Nanobody mutations at a site on a bacterial tRNA methyltransferase

The target was a tRNA (guanine(46)-N(7))-methyltransferase from an Actinomycetes bacterium, possibly a single domain of the enzyme. The binder was a 125-residue nanobody (VHH).

Target sequence: MAVASLDEVWIFFPDPWPKQREQSRRLLRPEVVAQLAEVLKPGGCIRLATDIEDYWRKSADIIASSGFFAAPTVGRPEWRIETVFEKRGNAAGLPAVDMSFERL

Starting nanobody: QVQLVESGGGSVQAGGSLRLSCAASGTTSSIAIMGWFRQAPGKEREGVAALLVEVEFPYYADSVKGRFTVSLDNAKNTVYLQMNSLKPEDTALYYCAASKGDSKHLLRPSAYDYWGQGTQVTVSA

In silico complex, binder last:
């Protein structure tokens, strides 16, 4: 994929699948974040949505510490419709977090 | 209407620790971000640490990462700055700041609407 060719990268993890080991056991590595920074346009962004707190905290720290992205903002954008699974998770005390990281 | 009062400043020798507090009062339920800033004589005010309040996500300047920790006690509407391994270059007047809006620039003073009066930290060699 060409350098600075993407506007956005979305990292949305489906909640119901039994193969969530990649989400819980595989953090965004610094080298992957650097690759995302290379393909994103300045002013583009990474959008992260997940209900796994350990994953988003560690991923957000790696992205924010990379030097390629601005500080995160929090909030579900109006175009990202809350899913049925997300509604069930909220009712069970497992809310999803939406974060956005702007490419510098 | 948000009021911020800092406390916990003082003098310490290099290598020491201090814990600053910022007590918030007023319409505090709408605060989105809180920050710590410092200003040494003859220098511009600089961001030290910040907190995305909703998710309690901390953000640090490179110069203090690993030495300073920001935290929140929601029940007391108080944000703390734990400062460890202090150096003489950390000497400054430290300010607490807050905003009801979010910002991509958490360490810029322009992101913040409410400010405390500051508490002095002095680190001697």
């Amino acid at each position: 994929m060409a350098v600075a060719s993407l506007d956005e990268v979305w990292i949305f993890f489906p909640d119901p699948w039994p193969k969530q080991r990649e989400q819980s056991r595989r953090l965004l590595r610094p080298e992957v974040v650097a690759q995302l920074a290379e393909v994103l346009k300045p002013g583009g962004c990474i959008r992260l949505a997940t209900d796994i707190e350990d994953y988003w905290r560690k991923s957000a720290d790696i992205i924010a510490s990379s030097g390629f992205f601005a500080a995160p903002t929090v909030g579900r954008p109006e175009w990202r419709i809350e899913t049925v699974f997300e509604k069930r998770g909220n009712a069970a005390g497992l809310p999803a977090v939406d974060m956005s990281f702007e490419r510098l | 209407q948000v009021q911020l009062v800092e406390s916990g400043g003082g003098s310490v020798q290099a290598g020491g620790s201090l814990r600053l507090s910022c007590a918030a009062s007023g319409t505090t339920s709408s605060i989105a971000i809180m920050g710590w800033f410092r200003q040494a004589p003859g220098k511009e005010r600089e961001g030290v640490a910040a907190l995305l309040v909703e998710v309690e996500f901390p953000y640090y300047a490179d110069s203090v990462k690993g030495r300073f920790t920001v935290s929140l006690d929601n029940a007391k509407n108080t944000v703390y700055l734990q400062m460890n391994s202090l150096k003489p270059e950390d000497t400054a007047l430290y300010y607490c700041a807050a905003s009801k809006g979010d910002s991509k620039h958490l360490l810029r003073p322009s992101a913040y609407d409410y400010w405390g009066q500051g508490t002095q930290v002095t680190v001697s060699a």

The site comprised a helical face of the target (Trp56, Arg57, Ala60, Asp61, Ala64 and Ser65), a loop from Ala70 to Val74, and the strand residues Val97, Met99 and Glu102. The nanobody approached it mainly through CDR2 and CDR3. Residues are numbered sequentially along each chain, without an antibody numbering scheme. All structures and binding effects came from calculation, and none from experiment. Each design was made from, and compared with, the best design so far.

Design 1. The variant combining glutamate 56 to lysine (CDR2) and serine 103 to aspartate (CDR3) was predicted to bind the target less well. Binder position 56 hydrogen-bonded to target Arg57 through its backbone with either side chain, while Asp103 lost the serine's slight contact with target Pro72 and Thr73. A lysine near an arginine could be unfavorable, but either mutation may have been responsible. Neither was kept.

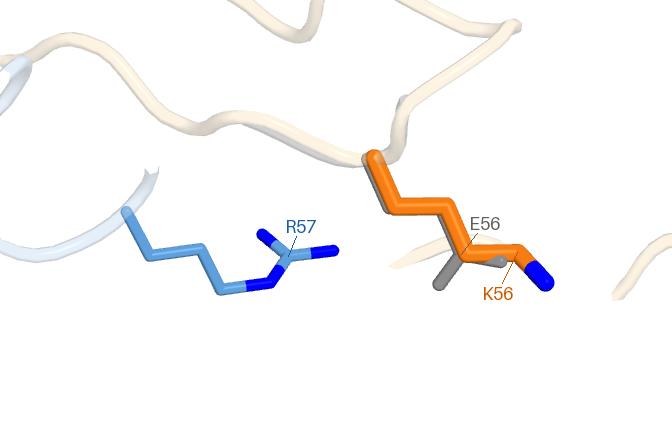
Glutamate 56 to lysine beside target Arg57, with the old side chain in gray, the new one in orange and the target in blue. Only one of the repeated predictions is pictured each time, with dashes for its possible hydrogen bonds; the text follows the consensus of the predictions, so the two can differ.

Design 2. Under lysine 104 to tryptophan (CDR3), predicted binding was far worse. The lysine had packed against target Thr73 and Glu102, formed a salt bridge with the latter, and made a backbone-to-backbone hydrogen bond with target Ala71. The variant could not be placed reliably on the target. Replacing a flexible, positive side chain with a bulky, neutral ring presumably cost the charge pairing and may have crowded the loop. Lys104 was retained.

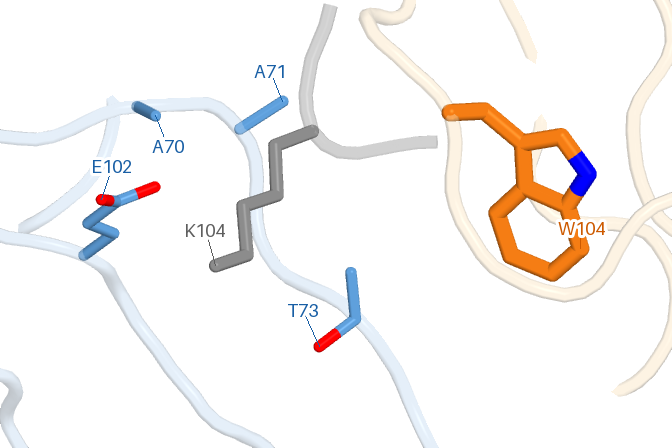
Lysine 104 to tryptophan, overlaid on the earlier design's pose, with target Ala70, Ala71, Thr73 and Glu102.

Design 3. Phenylalanine 57 to leucine (CDR2) with leucine 106 to isoleucine (CDR3) produced much looser computed binding than the best design so far. Phe57 had lain against target Ala60, Asp61 and Pro72, and Leu106 against target Ala71. No dependable binding arrangement emerged for the variant. Loss of the flat aromatic surface was a plausible cause, although the altered branching at position 106 could also have mattered. Both mutations were discarded.

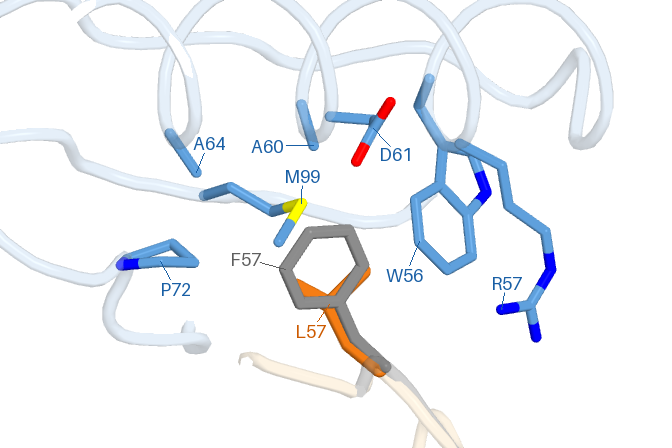
Phenylalanine 57 to leucine, overlaid on the earlier design's pose, with target residues including Ala60, Asp61 and Pro72.

Design 4. Glutamate 54 to leucine (CDR2), together with aspartate 102 to phenylalanine (CDR3), worsened predicted binding greatly. Both acidic residues had only grazed target Val74. Hydrophobic replacements might seem suited to a neighboring valine, yet the variant's position on the target was left uncertain. The original contacts did not explain so large an effect, and the pair was dropped.

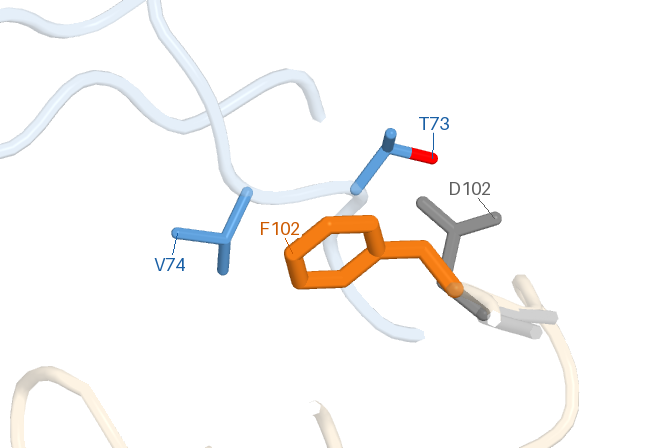
Aspartate 102 to phenylalanine, with target Thr73 and Val74.

Design 5. In comparison to the best design so far, the binder carrying phenylalanine 57 to tyrosine showed a gain in predicted affinity. The ring still packed against target Ala60 and Pro72 and now also reached target Trp56. Tyr57 additionally hydrogen-bonded to target Asp61 and to the backbone of Ala60 and Asp61. The hydroxyl apparently supplied a polar link to the helix while the ring continued to cover nonpolar surface. This became the best design so far.

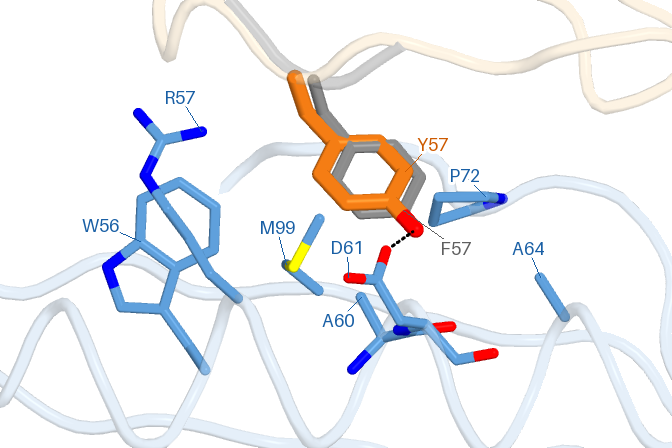
Phenylalanine 57 to tyrosine, with target residues including Trp56, Ala60, Asp61 and Pro72.

Design 6. With aspartate 102 to glutamine in place, modelled binding was stronger than for the best design so far. Whereas the aspartate had only brushed target Val74, the glutamine packed against target Thr73 and Val74 and hydrogen-bonded to the Val74 backbone. Glutamine is longer and uncharged, and its amide can donate as well as accept hydrogen bonds, which probably let it engage the loop. The mutation was carried forward alongside Tyr57.

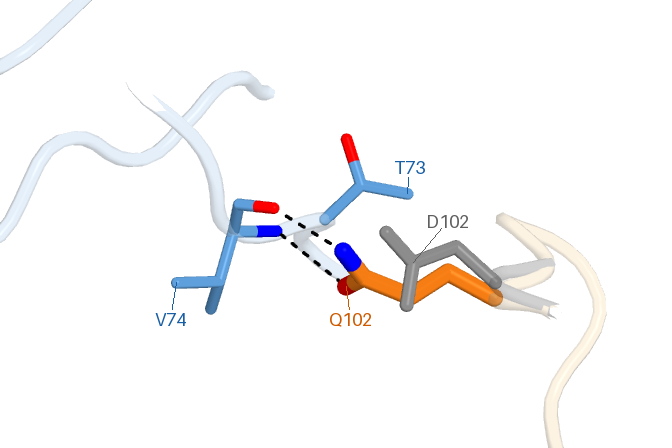
Aspartate 102 to glutamine, with target Thr73 and Val74.

Design 7. The valine 55 to tryptophan variant (CDR2) was predicted to bind far worse. The valine had nestled among target Trp56, Val74 and Val97, with its backbone hydrogen-bonded to target Arg57. Tryptophan kept these interactions except the one with Val74 and reached target Glu53, but the nanobody shifted. Binder Leu52 left target Pro72, Tyr57 lost its bond to the Asp61 backbone, and Lys104 lost its backbone bond to Ala71. The indole seemed too large to fit without displacing both loops, and Val55 was retained.

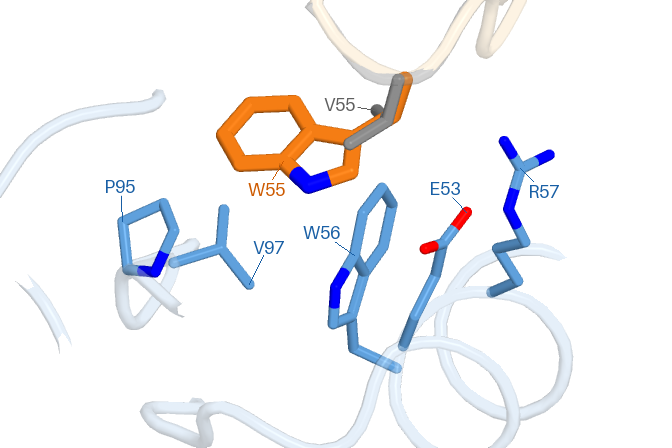
Valine 55 to tryptophan, with the old binder overlaid on the new pose, beside target Glu53, Trp56, Arg57, Pro95 and Val97.

Design 8. Under serine 103 to glutamate, computed binding was worse. The serine had marginal contact with target Pro72 and Thr73, and the glutamate with Thr73 alone. Elsewhere, binder Tyr59 lost a contact with target Pro72. Together with the aspartate in design 1, this suggested that an acid was unwelcome here, although the sparse contacts gave no clear reason. Ser103 was kept.

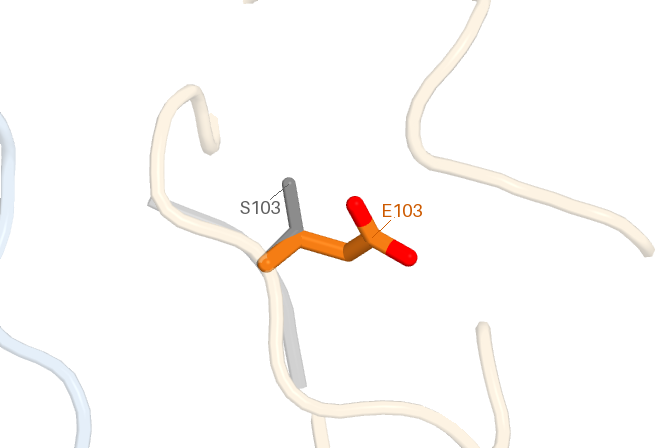
Serine 103 to glutamate, with no target residue near enough to be drawn.

Design 9. Leucine 52 to isoleucine (CDR2) with glycine 101 to glutamine (CDR3) produced tighter predicted binding than the best design so far. Ile52 preserved the leucine's packing on target Pro72 and added target Val74, while position 101 had no persistent target contact before or after. The isoleucine's branching may have fitted the nonpolar loop better, and replacing glycine may have stiffened CDR3, but the contributions could not be separated. Both mutations joined Tyr57 and Gln102 in the best design so far.

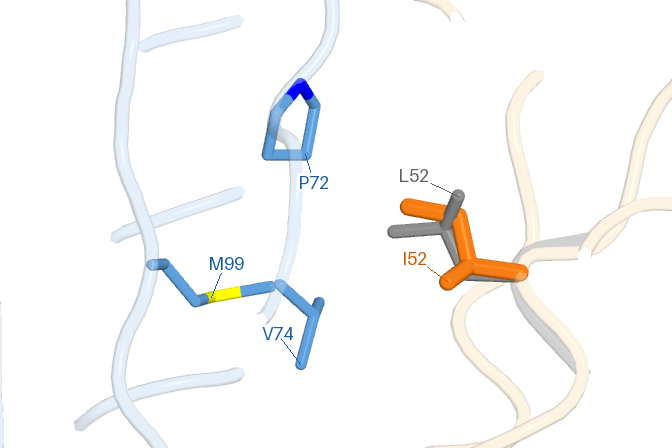
Leucine 52 to isoleucine, with target Pro72, Val74 and Met99.

Design 10. Lysine 104 to arginine tended to leave predicted binding alone. Arginine reproduced the packing and salt bridge with target Glu102, as well as the backbone bond to target Ala71. Set against the tryptophan of design 2, this suggested that the position called for a long, positive side chain, with either basic residue serving. The lysine stayed.

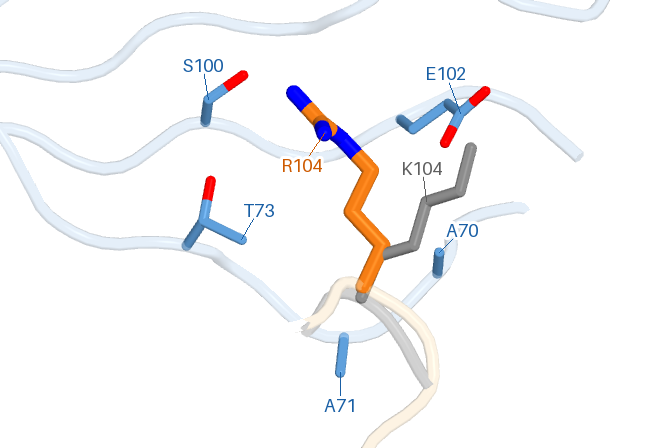
Lysine 104 to arginine, with target residues including Ala71, Thr73 and Glu102.

Design 11. In comparison to the best design so far, the binder carrying valine 55 to isoleucine showed essentially no change in modelled affinity. Isoleucine packed against the same target residues, Trp56, Val74 and Val97, and the backbone bond to target Arg57 persisted. The patch apparently had room for an extra carbon on a similarly branched side chain but offered no reward for it. The mutation was not adopted.

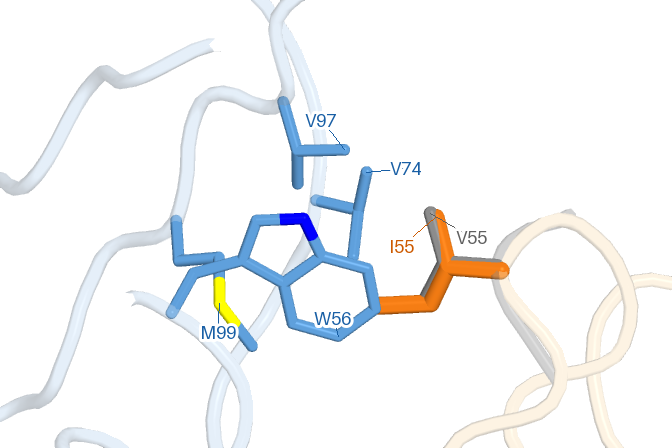
Valine 55 to isoleucine, with target Trp56, Val74, Val97 and Met99.

Design 12. With valine 55 to methionine in place, predicted binding was weaker than for the best design so far. Methionine kept the valine's contacts, but binder Ile52 no longer packed against target Val74. The longer, more flexible side chain may have disturbed the neighboring fit. Taken with the tryptophan and isoleucine results, this pointed to a preference for compact, beta-branched residues, and Val55 remained.

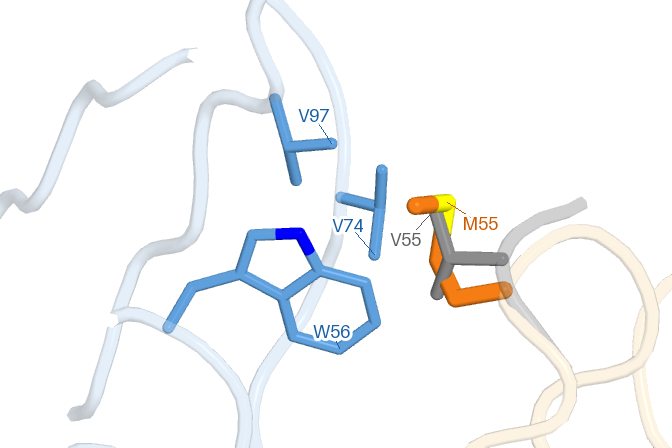
Valine 55 to methionine, with target Trp56, Val74 and Val97.

Design 13. The proline 58 to alanine variant (CDR2) was predicted to bind about equally well. The proline had only skimmed target Arg57, and the alanine made no lasting contact. Neither that slight contact nor the proline's backbone constraint appeared important, even directly beside binder Tyr57. The best design so far was unchanged.

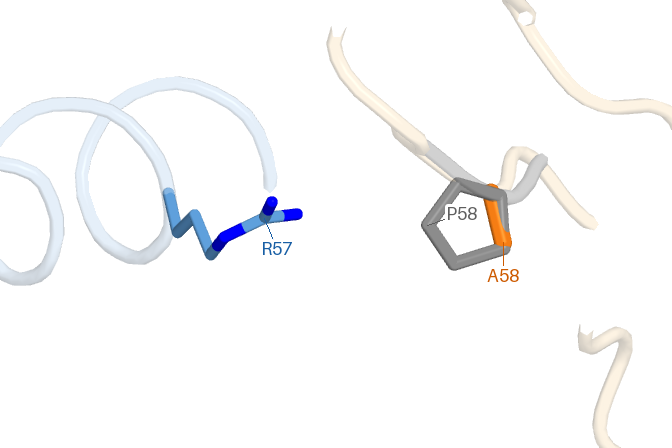
Proline 58 to alanine, with target Arg57.

Design 14. Under leucine 106 to phenylalanine, computed binding was worse. Both side chains packed against target Ala71, so the larger ring gained no new partner. A rigid aromatic group may have sat less comfortably against this small residue, but the unchanged contact did not itself account for the loss. Leu106 was retained.

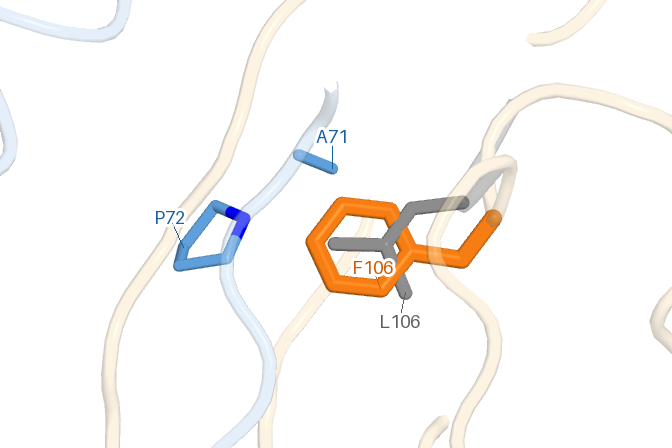
Leucine 106 to phenylalanine, with target Ala71 and Pro72.

Design 15. Glutamate 54 to arginine with tyrosine 57 to tryptophan produced far looser predicted binding than the best design so far. Arg54 went well beyond the glutamate's light contact, packing against target Val74 and Val97 and hydrogen-bonding to the target Ala96 backbone. Trp57 lay against target Ala60, Asp61, Ala64 and Pro72 but lost the tyrosine's hydrogen bonds and its contact with target Trp56. Binder Val55 traded target Val97 for Met99, and Gln102 gained a bond to the target Pro72 backbone. Binder Glu56 lost its bond to target Arg57, and Tyr59 left Pro72. The new contacts apparently did not compensate for the disrupted CDR2 fit, though neither mutation could be singled out. Both were discarded.

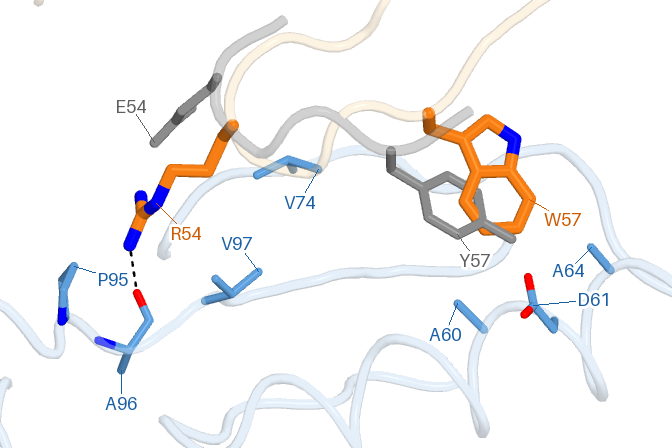
Tyrosine 57 to tryptophan and glutamate 54 to arginine, with target residues including Ala60, Asp61, Val74, Ala96 and Val97.

Design 16. Tyrosine 59 to arginine (CDR2), together with leucine 106 to glutamine, tended to worsen predicted binding. The tyrosine had covered target Ala64, Ala71 and Pro72, whereas the arginine touched only Ala71. Gln106 still packed against Ala71 and added a hydrogen bond to the Pro72 backbone, but binder Lys104 lost its backbone bond to Ala71. Reduced nonpolar coverage and a disturbed backbone pairing could each have contributed. Neither mutation was kept.

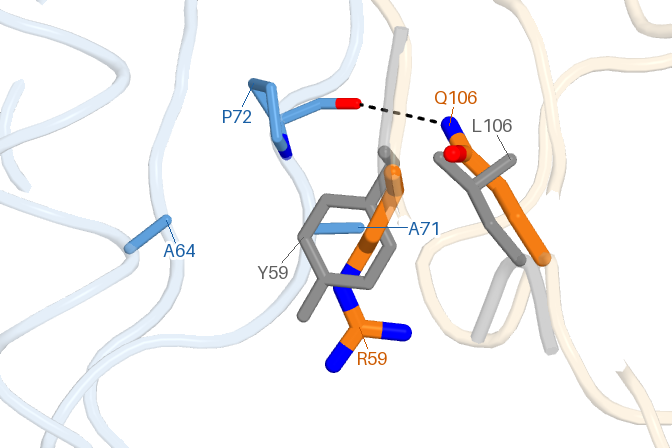
Tyrosine 59 to arginine and leucine 106 to glutamine, with target Ala64, Ala71 and Pro72.

The best design overall was design 9, which carried leucine 52 to isoleucine, phenylalanine 57 to tyrosine, glycine 101 to glutamine and aspartate 102 to glutamine. It was predicted to bind far better than the starting nanobody, and its modelled interface was of moderate confidence.

Final nanobody: QVQLVESGGGSVQAGGSLRLSCAASGTTSSIAIMGWFRQAPGKEREGVAALIVEVEYPYYADSVKGRFTVSLDNAKNTVYLQMNSLKPEDTALYYCAASKQQSKHLLRPSAYDYWGQGTQVTVSA

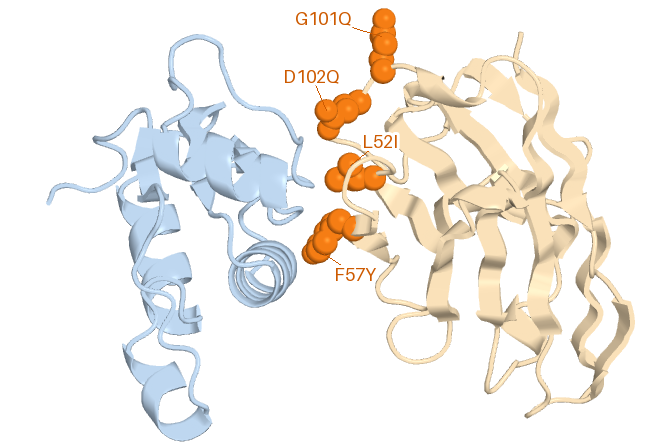
The whole final complex, with the target in pale blue, the binder in pale orange and the side chains that differ from the start as orange spheres.

The predictions favored close nonpolar packing secured by well-placed polar groups. In CDR2, this meant tyrosine at position 57, to cover target Trp56, Ala60 and Pro72 while hydrogen-bonding to the helix, and valine or isoleucine at 55, against target Trp56, Val74 and Val97. The backbone of binder residues 55 and 56 held target Arg57. Ile52 and Tyr59 extended the packing on the target loop, although neither position was tested alone. In CDR3, the predictions favored glutamine at 102 for the target Val74 backbone, lysine or arginine at 104 for target Glu102, and leucine over phenylalanine at 106 against target Ala71. They disfavored long or bulky residues at 55, tryptophan at 104 and glutamate at 103, as well as changes that won new contacts at the expense of the Tyr57 hydrogen bonds or the backbone pairing of binder residue 104 with target Ala71.